An arginine on a loop of the target, a heavy-metal-associated domain-containing protein from Anaerotruncus, meets both chains of an antibody Fv. Around it lie strands, further loops and an acidic stretch of helix. Every structure and change in binding here is a computational prediction, not an observation.

Target: MSRESAYFIVRNLDGKHDLKELKQKLDTLRGVSSVSVNTQNHLVSVDYDSSGVTYDRIEHRLNRLGYEIAADASNIQTQ

Starting design: VH: EVQLVESGGGLVQPGGSLRLSCAASGFDFEYRAMSWVRQAPGKGLEWVSVIWFSGSTYYADSVKGRFTISRHNSKNTLYLQMNSLRAEDTAVYYCARLRRGFSVWGQGTTVTVSS VL: DIVMTQSPSFLSASVGDRVTITCRASQGVINNLLAWYQQKPGKAPKLLIYANTFLQSGVPSRFSGSGSGTEFTLTISSLQPEDFATYYCQQSDVYGIATFGQGTKLEIK

Modelled complex:
């Protein structure tokens, strides 16, 4: 089990409908365990099992949903 | 292998125009923000412009109104149309991919604006 | 606009030295979205560190980034011959608007 966190700063994260849809569409990826969306901070956080889903797959799902990623890292938090 | 290759630089008189191209390969160009960054002779790096896959664009104040960034996703090509060129626009122009910083750069193409 | 000021602008050091370059922002950098680049003469810049502390693939572990808010530091723990270059810090915002520091030239002592 390879628990990872992905953090995406998303340029066009601005709607409450987007929040609900984004959670629904990311939660359907096998290996995703939680999704957090903070529209004020432009932040999407995804906890996942890297043996079940890859970072690149999560990123591509966001792109296909029309979200534009300004910054990303697997572990953006450091203190 | 991920590559960016710029072309279209040259010598041009003040007030003239030039169009730069950047050919991209080895990555999903359609979904990446792309930028132009320039470097005047003996000087530091200066960000010029960015374009998103939605078509949204942003420009440095020094080029706003004179330069236009554009992209052709099916050709994997980024463009910079430069109009009303000035001596201070003389630089090496790099295209760069924005993903986890400017992670990939081209080799640069040189623009010289002089009489 | 955020102004990025590097210090020192010029640094002379010997192979094996520990080198520190500082970058100060005129305003706080959002989510520590700060990057460091190395540039050798006649070459394009090369990304070293992204998001303040993350090493780009293929970059030696002797490079590290630290700091927060308005002050950030690039450290080379044991200088190697290939590390003599110019170094730039860079911040960006969510719109992709970026600002570079003026550069630090690192030369052989």
């Amino acid at each position: 089990m390879s628990r990872e966190s992905a953090y995406f700063i998303v340029r066009n994260l601005d709607g409450k409908h987007d929040l609900k849809e984004l959670k629904q569409k990311l939660d359907t990826l096998r290996g995703v365990s939680s999704v957090s969306v903070n529209t004020q901070n432009h932040l999407v956080s995804v906890d996942y099992d890297s043996s079940g889903v890859t970072y690149d797959r999560i990123e591509h799902r966001l792109n296909r949903l029309g979200y534009e990623i300004a910054a990303d890292a697997s572990n953006i938090q450091t203190q | 292998e991920v590559q960016l290759v710029e072309s279209g630089g040259g010598l041009v008189q003040p007030g003239g125009s030039l169009r730069l191209s950047c050919a991209a390969s080895g990555f999903d160009f359609e979904y990446r923000a792309m930028s132009w960054v320039r470097q005047a002779p003996g000087k530091g790096l200066e960000w010029v412009s960015v374009i998103w896959f939605s078509g949204s664009t942003y420009y440095a104040d020094s080029v706003k109104g004179r330069f236009t960034i554009s992209r052709h996703n099916s050709k994997n090509t980024l463009y910079l149309q430069m109009n009303s060129l000035r001596a201070e626009d003389t630089a090496v122009y790099y295209c760069a991919r924005l993903r986890r910083g400017f992670s990939v750069w081209g080799q640069g193409t040189t623009v010289t604006v002089s009489s | 606009d955020i102004v990025m000021t590097q210090s020192p602008s010029f640094l002379s050091a010997s192979v094996g030295d520990r080198v520190t370059i500082t970058c100060r922002a005129s305003q706080g950098v959002i989510n520590n979205l700060l990057a460091w680049y190395q540039q050798k003469p006649g070459k394009a810049p090369k990304l070293l560190i992204y998001a303040n502390t993350f090493l780009q693939s293929g970059v030696p572990s002797r490079f590290s980034g630290s700091g927060s808010g308005t002050e950030f530091t690039l450290t080379i723990s044991s200088l190697q011959p290939e590390d003599f270059a110019t170094y730039y810090c860079q911040q960006s915002d969510v719109y992709g608007i970026a600002t570079f520091g003026q550069g630090t030239k690192l030369e052989i002592k």

Numbering runs sequentially along each chain. Binder residues are marked VH or VL; unmarked ones are the target's. Each variant is made from, and compared with, the best design so far, the incumbent.

## VH W52Q

VH W52, in CDR-H2, lies against R11, E68, I69 and A70. What does VH W52Q do to predicted affinity?

Result: It reduces it sharply. No reliable pose emerges, perhaps because a flexible amide cannot replace a broad, flat ring.

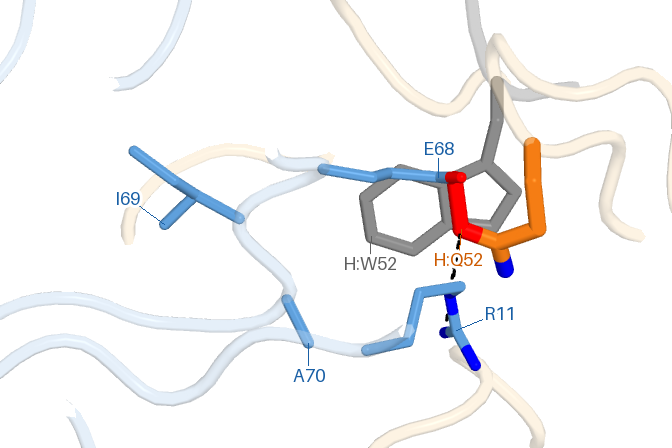
VH W52Q near R11, E68, I69 and A70, with the old side chain gray, the new one orange and target residues blue. These views use one predicted model apiece and draw its polar contacts as dashes; the text counts only contacts that most of the models share.

## VH F53M

VH F53 touches G66, Y67 and E68, and its backbone hydrogen-bonds to E68. Is VH F53M predicted to bind more strongly or more weakly?

Result: More strongly, and it becomes the incumbent. Methionine gives up Y67 here but keeps the rest. Its flexibility may suit this loop better than a rigid ring.

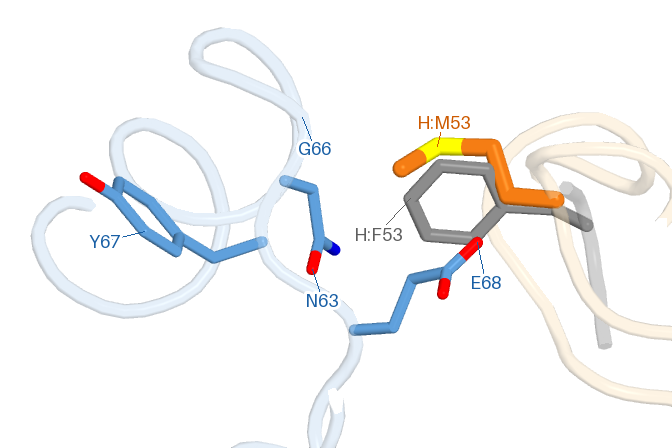
VH F53M with N63, G66, Y67 and E68.

## VH W52L

VH W52 still spans R11 and E68 through A70. Should we expect VH W52L to improve the binder?

Result: No, expect a steep decline. The model cannot place this variant reliably, which suggests that hydrophobicity alone is insufficient here.

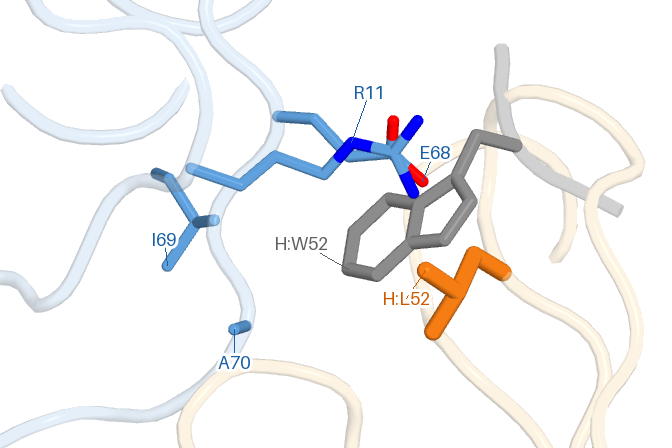
VH W52L with R11, E68, I69 and A70.

## VH W52F

Consider the same tryptophan, on the same four residues. Does VH W52F disrupt the modelled association?

Result: No, it promotes it, and we carry it forward. Phenylalanine keeps R11, E68 and A70 and releases I69. VH M53 gains contact with N63, VH Y58 with R11 and VH L98 with A70, while VH S54 loses its hydrogen bond to R11. Given glutamine and leucine, an aromatic face seems necessary, and the smaller ring may let neighbours settle closer.

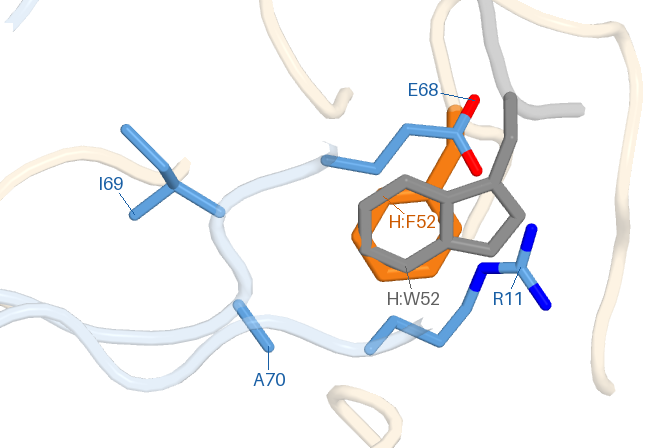
VH W52F with R11, E68, I69 and A70.

## VL G96L

VL G96, in CDR-L3, only grazes A70. What happens to predicted affinity with VL G96L?

Result: It falls steeply. Leucine reaches R11 and A70, but VH F52 loses A70, and VH M53 loses G66 and its backbone bond to E68. Despite new contacts elsewhere, the bulk probably displaces CDR-H2.

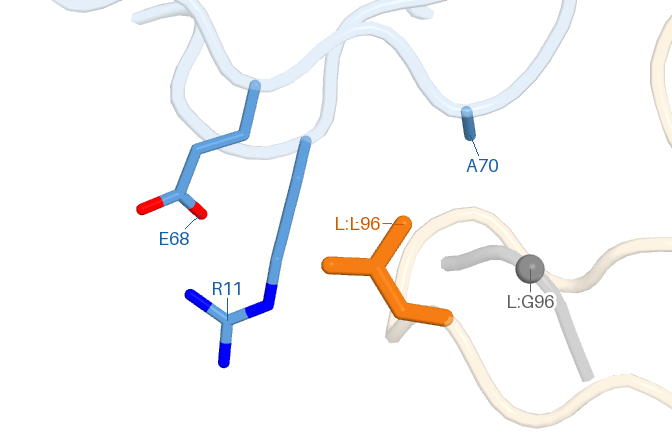
VL G96L with R11, E68 and A70.

## VH S56P

VH S56, in CDR-H2, hydrogen-bonds to R11. What does VH S56P do to computed affinity?

Result: It leaves it about the same, so serine stays. Proline rests against R11 and E68, which may offset losing both the serine's bond and that between VH M53 and E68.

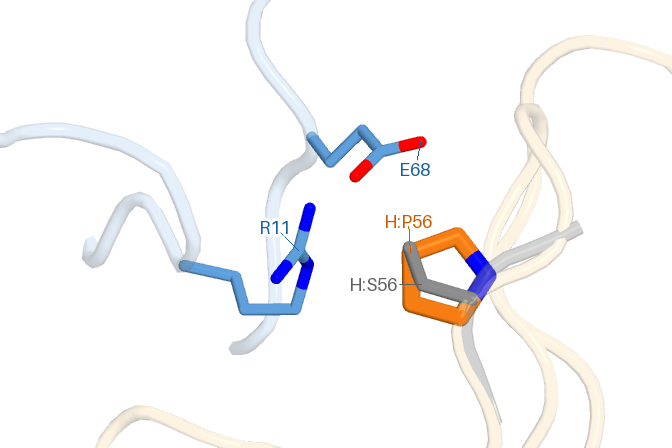
VH S56P with R11 and E68.

## VL L33R

VL L33, in CDR-L1, sits against the strand residues I9 and A71. Does VL L33R make a stronger or a weaker predicted binder?

Result: A stronger one, and the new incumbent. Arginine keeps both contacts. Hydrogen bonds form from VL N32 and the VL A51 backbone to S74, and from VH R32 to N63, while VH R100 loses D72, salt bridge included. The benefit may come from this resettling rather than from charge.

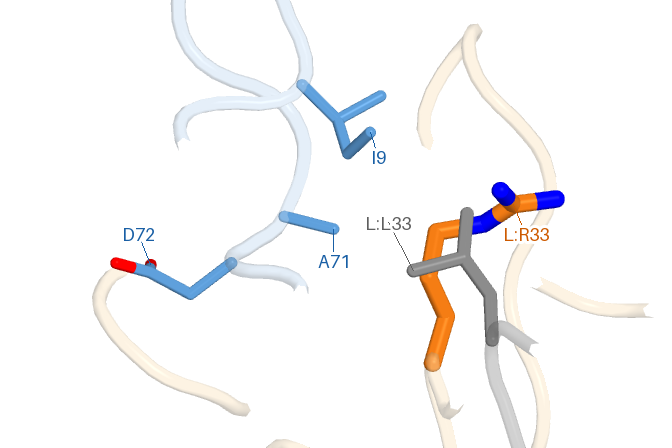
VL L33R with I9, A71 and D72.

## VL F54N

VL F54, in CDR-L2, now leans on S74. Should we expect an improvement from VL F54N?

Result: No, expect no meaningful change, and the incumbent stands. Asparagine makes no lasting contact, VL N32 switches to the S74 backbone, and VH R32 loses its bond to N63. The ring apparently contributes little.

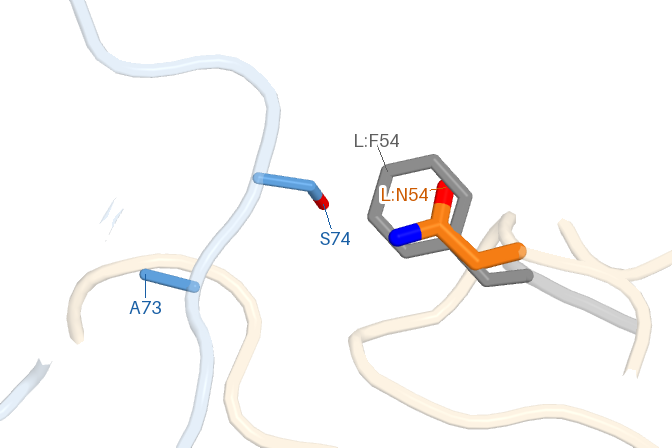
VL F54N with A73 and S74.

## VH Y31D

VH Y31, in CDR-H1, covers H60, N63 and R64 on the helix. Does VH Y31D disrupt the predicted association?

Result: No, it is essentially unaffected, and tyrosine stays. Aspartate forms a salt bridge with R64, but VH R32 loses N63, and VH M53 loses N63 and G66. Gains and losses plausibly cancel.

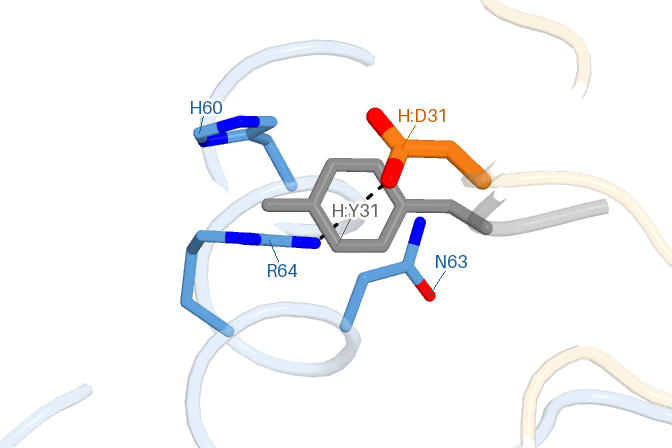
VH Y31D with H60, N63 and R64.

## VL F54Y

Return to VL F54, resting on S74. What happens to modelled affinity with VL F54Y?

Result: It holds steady, so we keep the incumbent. Tyrosine makes the same contact and its hydroxyl finds no target partner, consistent with a tolerant position.

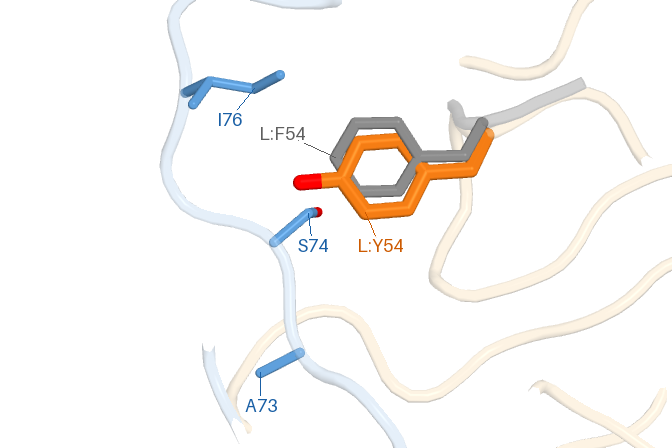
VL F54Y with A73, S74 and I76.

## VL S92V

VL S92, in CDR-L3, just brushes A70 and A71. What does VL S92V do to expected affinity?

Result: It barely moves it, and serine stays. VH R100 gains a hydrogen bond to Y55, but valine seems too distant from the alanines to add useful packing.

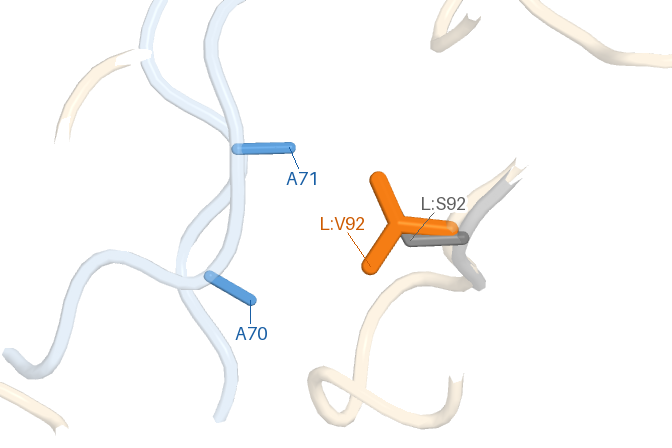
VL S92V with A70 and A71.

## VL A51S

VL A51, in CDR-L2, nestles against D72 and A73, its backbone bonded to S74. Is VL A51S a stronger or a weaker binder in the model?

Result: A much weaker one, with no dependable pose. This close contact may leave no room or partner for a hydroxyl.

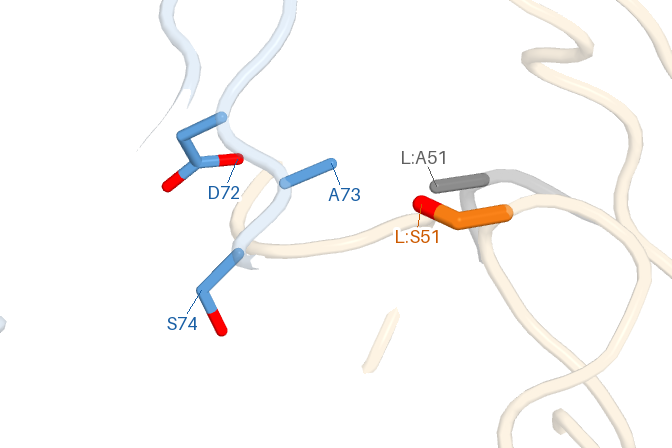
VL A51S with D72, A73 and S74.

## VH R99Y

VH R99, in CDR-H3, forms salt bridges with D56 and E59 and lies along the latter. Should we expect VH R99Y to help?

Result: No, expect a severe decline. The binding mode becomes uncertain, probably because neutral tyrosine cannot balance two carboxylates.

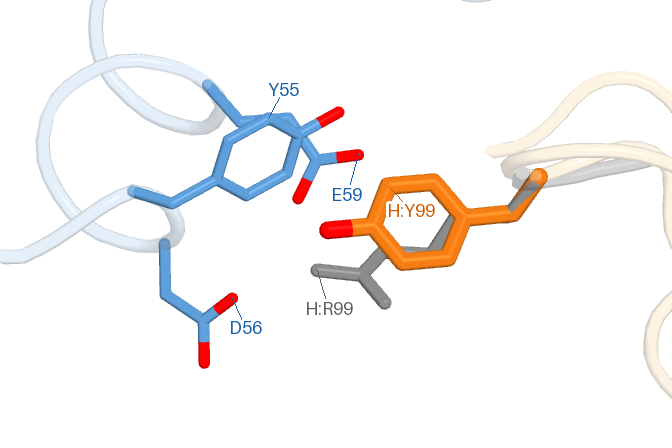
VH R99Y laid onto the incumbent's pose, with Y55, D56 and E59.

## VL A51N

VL A51 remains against D72 and A73, bonded to S74. Does VL A51N disrupt the computed association?

Result: Yes, badly, leaving no trustworthy pose. Like serine, asparagine is larger and more polar than alanine, and either property could be responsible.

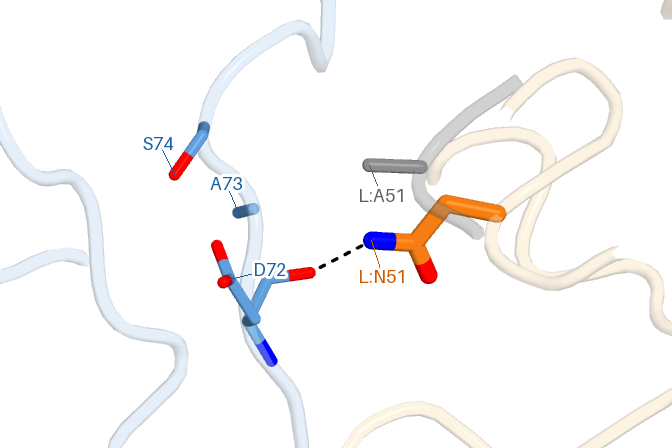
VL A51N with D72, A73 and S74.

## VH L98W

VH L98, in CDR-H3, touches A70. What happens to predicted affinity with VH L98W?

Result: It drops heavily. The model settles on no convincing complex; tryptophan is probably too large for the space beside this strand.

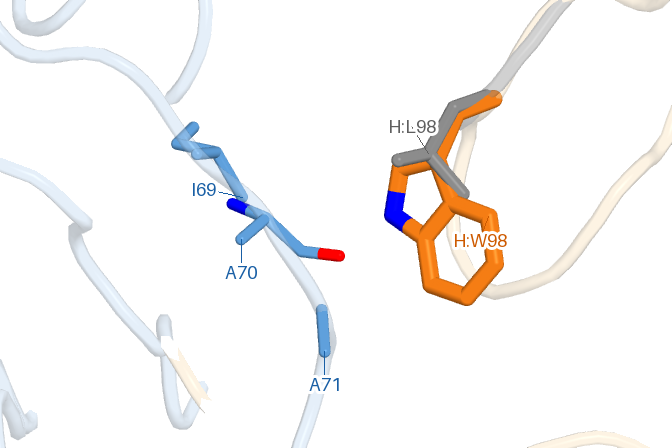
VH L98W laid onto the incumbent's pose, with I69, A70 and A71.

## VL R33T

VL R33 lies across I9 and A71. What does VL R33T do to modelled affinity?

Result: It leaves it roughly unchanged, and arginine stays. Threonine touches A71 and A73, VL N31 takes over I9, and VL N32 shifts to the S74 backbone. Positive charge thus seems dispensable, and the earlier gain may owe more to removing leucine.

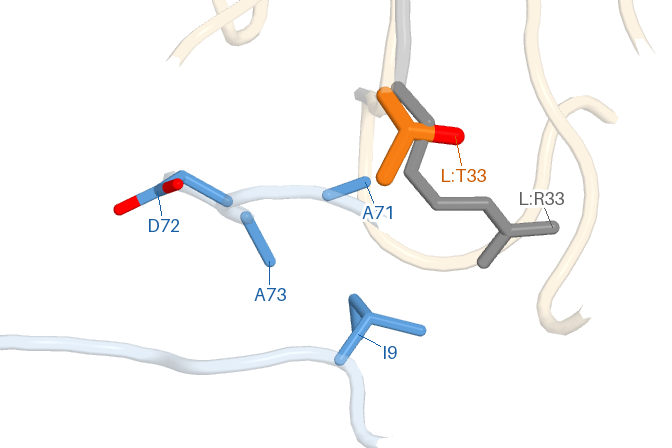
VL R33T with I9, A71, D72 and A73.

## What the target wants

The best design carries VH W52F + VH F53M + VL L33R. It is predicted to bind far better than the start, with a confidently modelled interface.

Final design: VH: EVQLVESGGGLVQPGGSLRLSCAASGFDFEYRAMSWVRQAPGKGLEWVSVIFMSGSTYYADSVKGRFTISRHNSKNTLYLQMNSLRAEDTAVYYCARLRRGFSVWGQGTTVTVSS VL: DIVMTQSPSFLSASVGDRVTITCRASQGVINNRLAWYQQKPGKAPKLLIYANTFLQSGVPSRFSGSGSGTEFTLTISSLQPEDFATYYCQQSDVYGIATFGQGTKLEIK

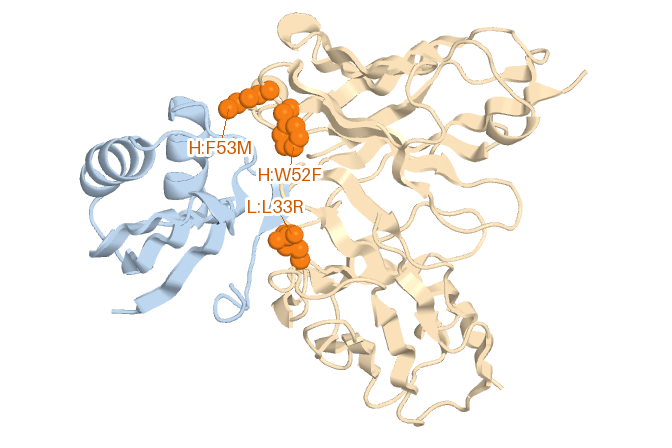
The whole final complex, with the target pale blue, the binder pale orange and side chains that differ from the start as orange spheres.

The predictions favor an aromatic ring at VH 52 against R11, E68 and A70, preferably phenylalanine, with flexible methionine beside it at VH 53. They favor arginine at VH 99, facing D56 and E59, and alanine at VL 51, close against D72 and A73. At VL 33, polar arginine or threonine suits the strand better than leucine.

VH 31, VH 56, VL 54 and VL 92 tolerate the substitutions tried, without benefit. The predictions argue against losing the ring at VH 52 or the charge at VH 99, against larger, polar residues at VL 51, and against added bulk at VL 96 or VH 98, where A70 appears to leave little room.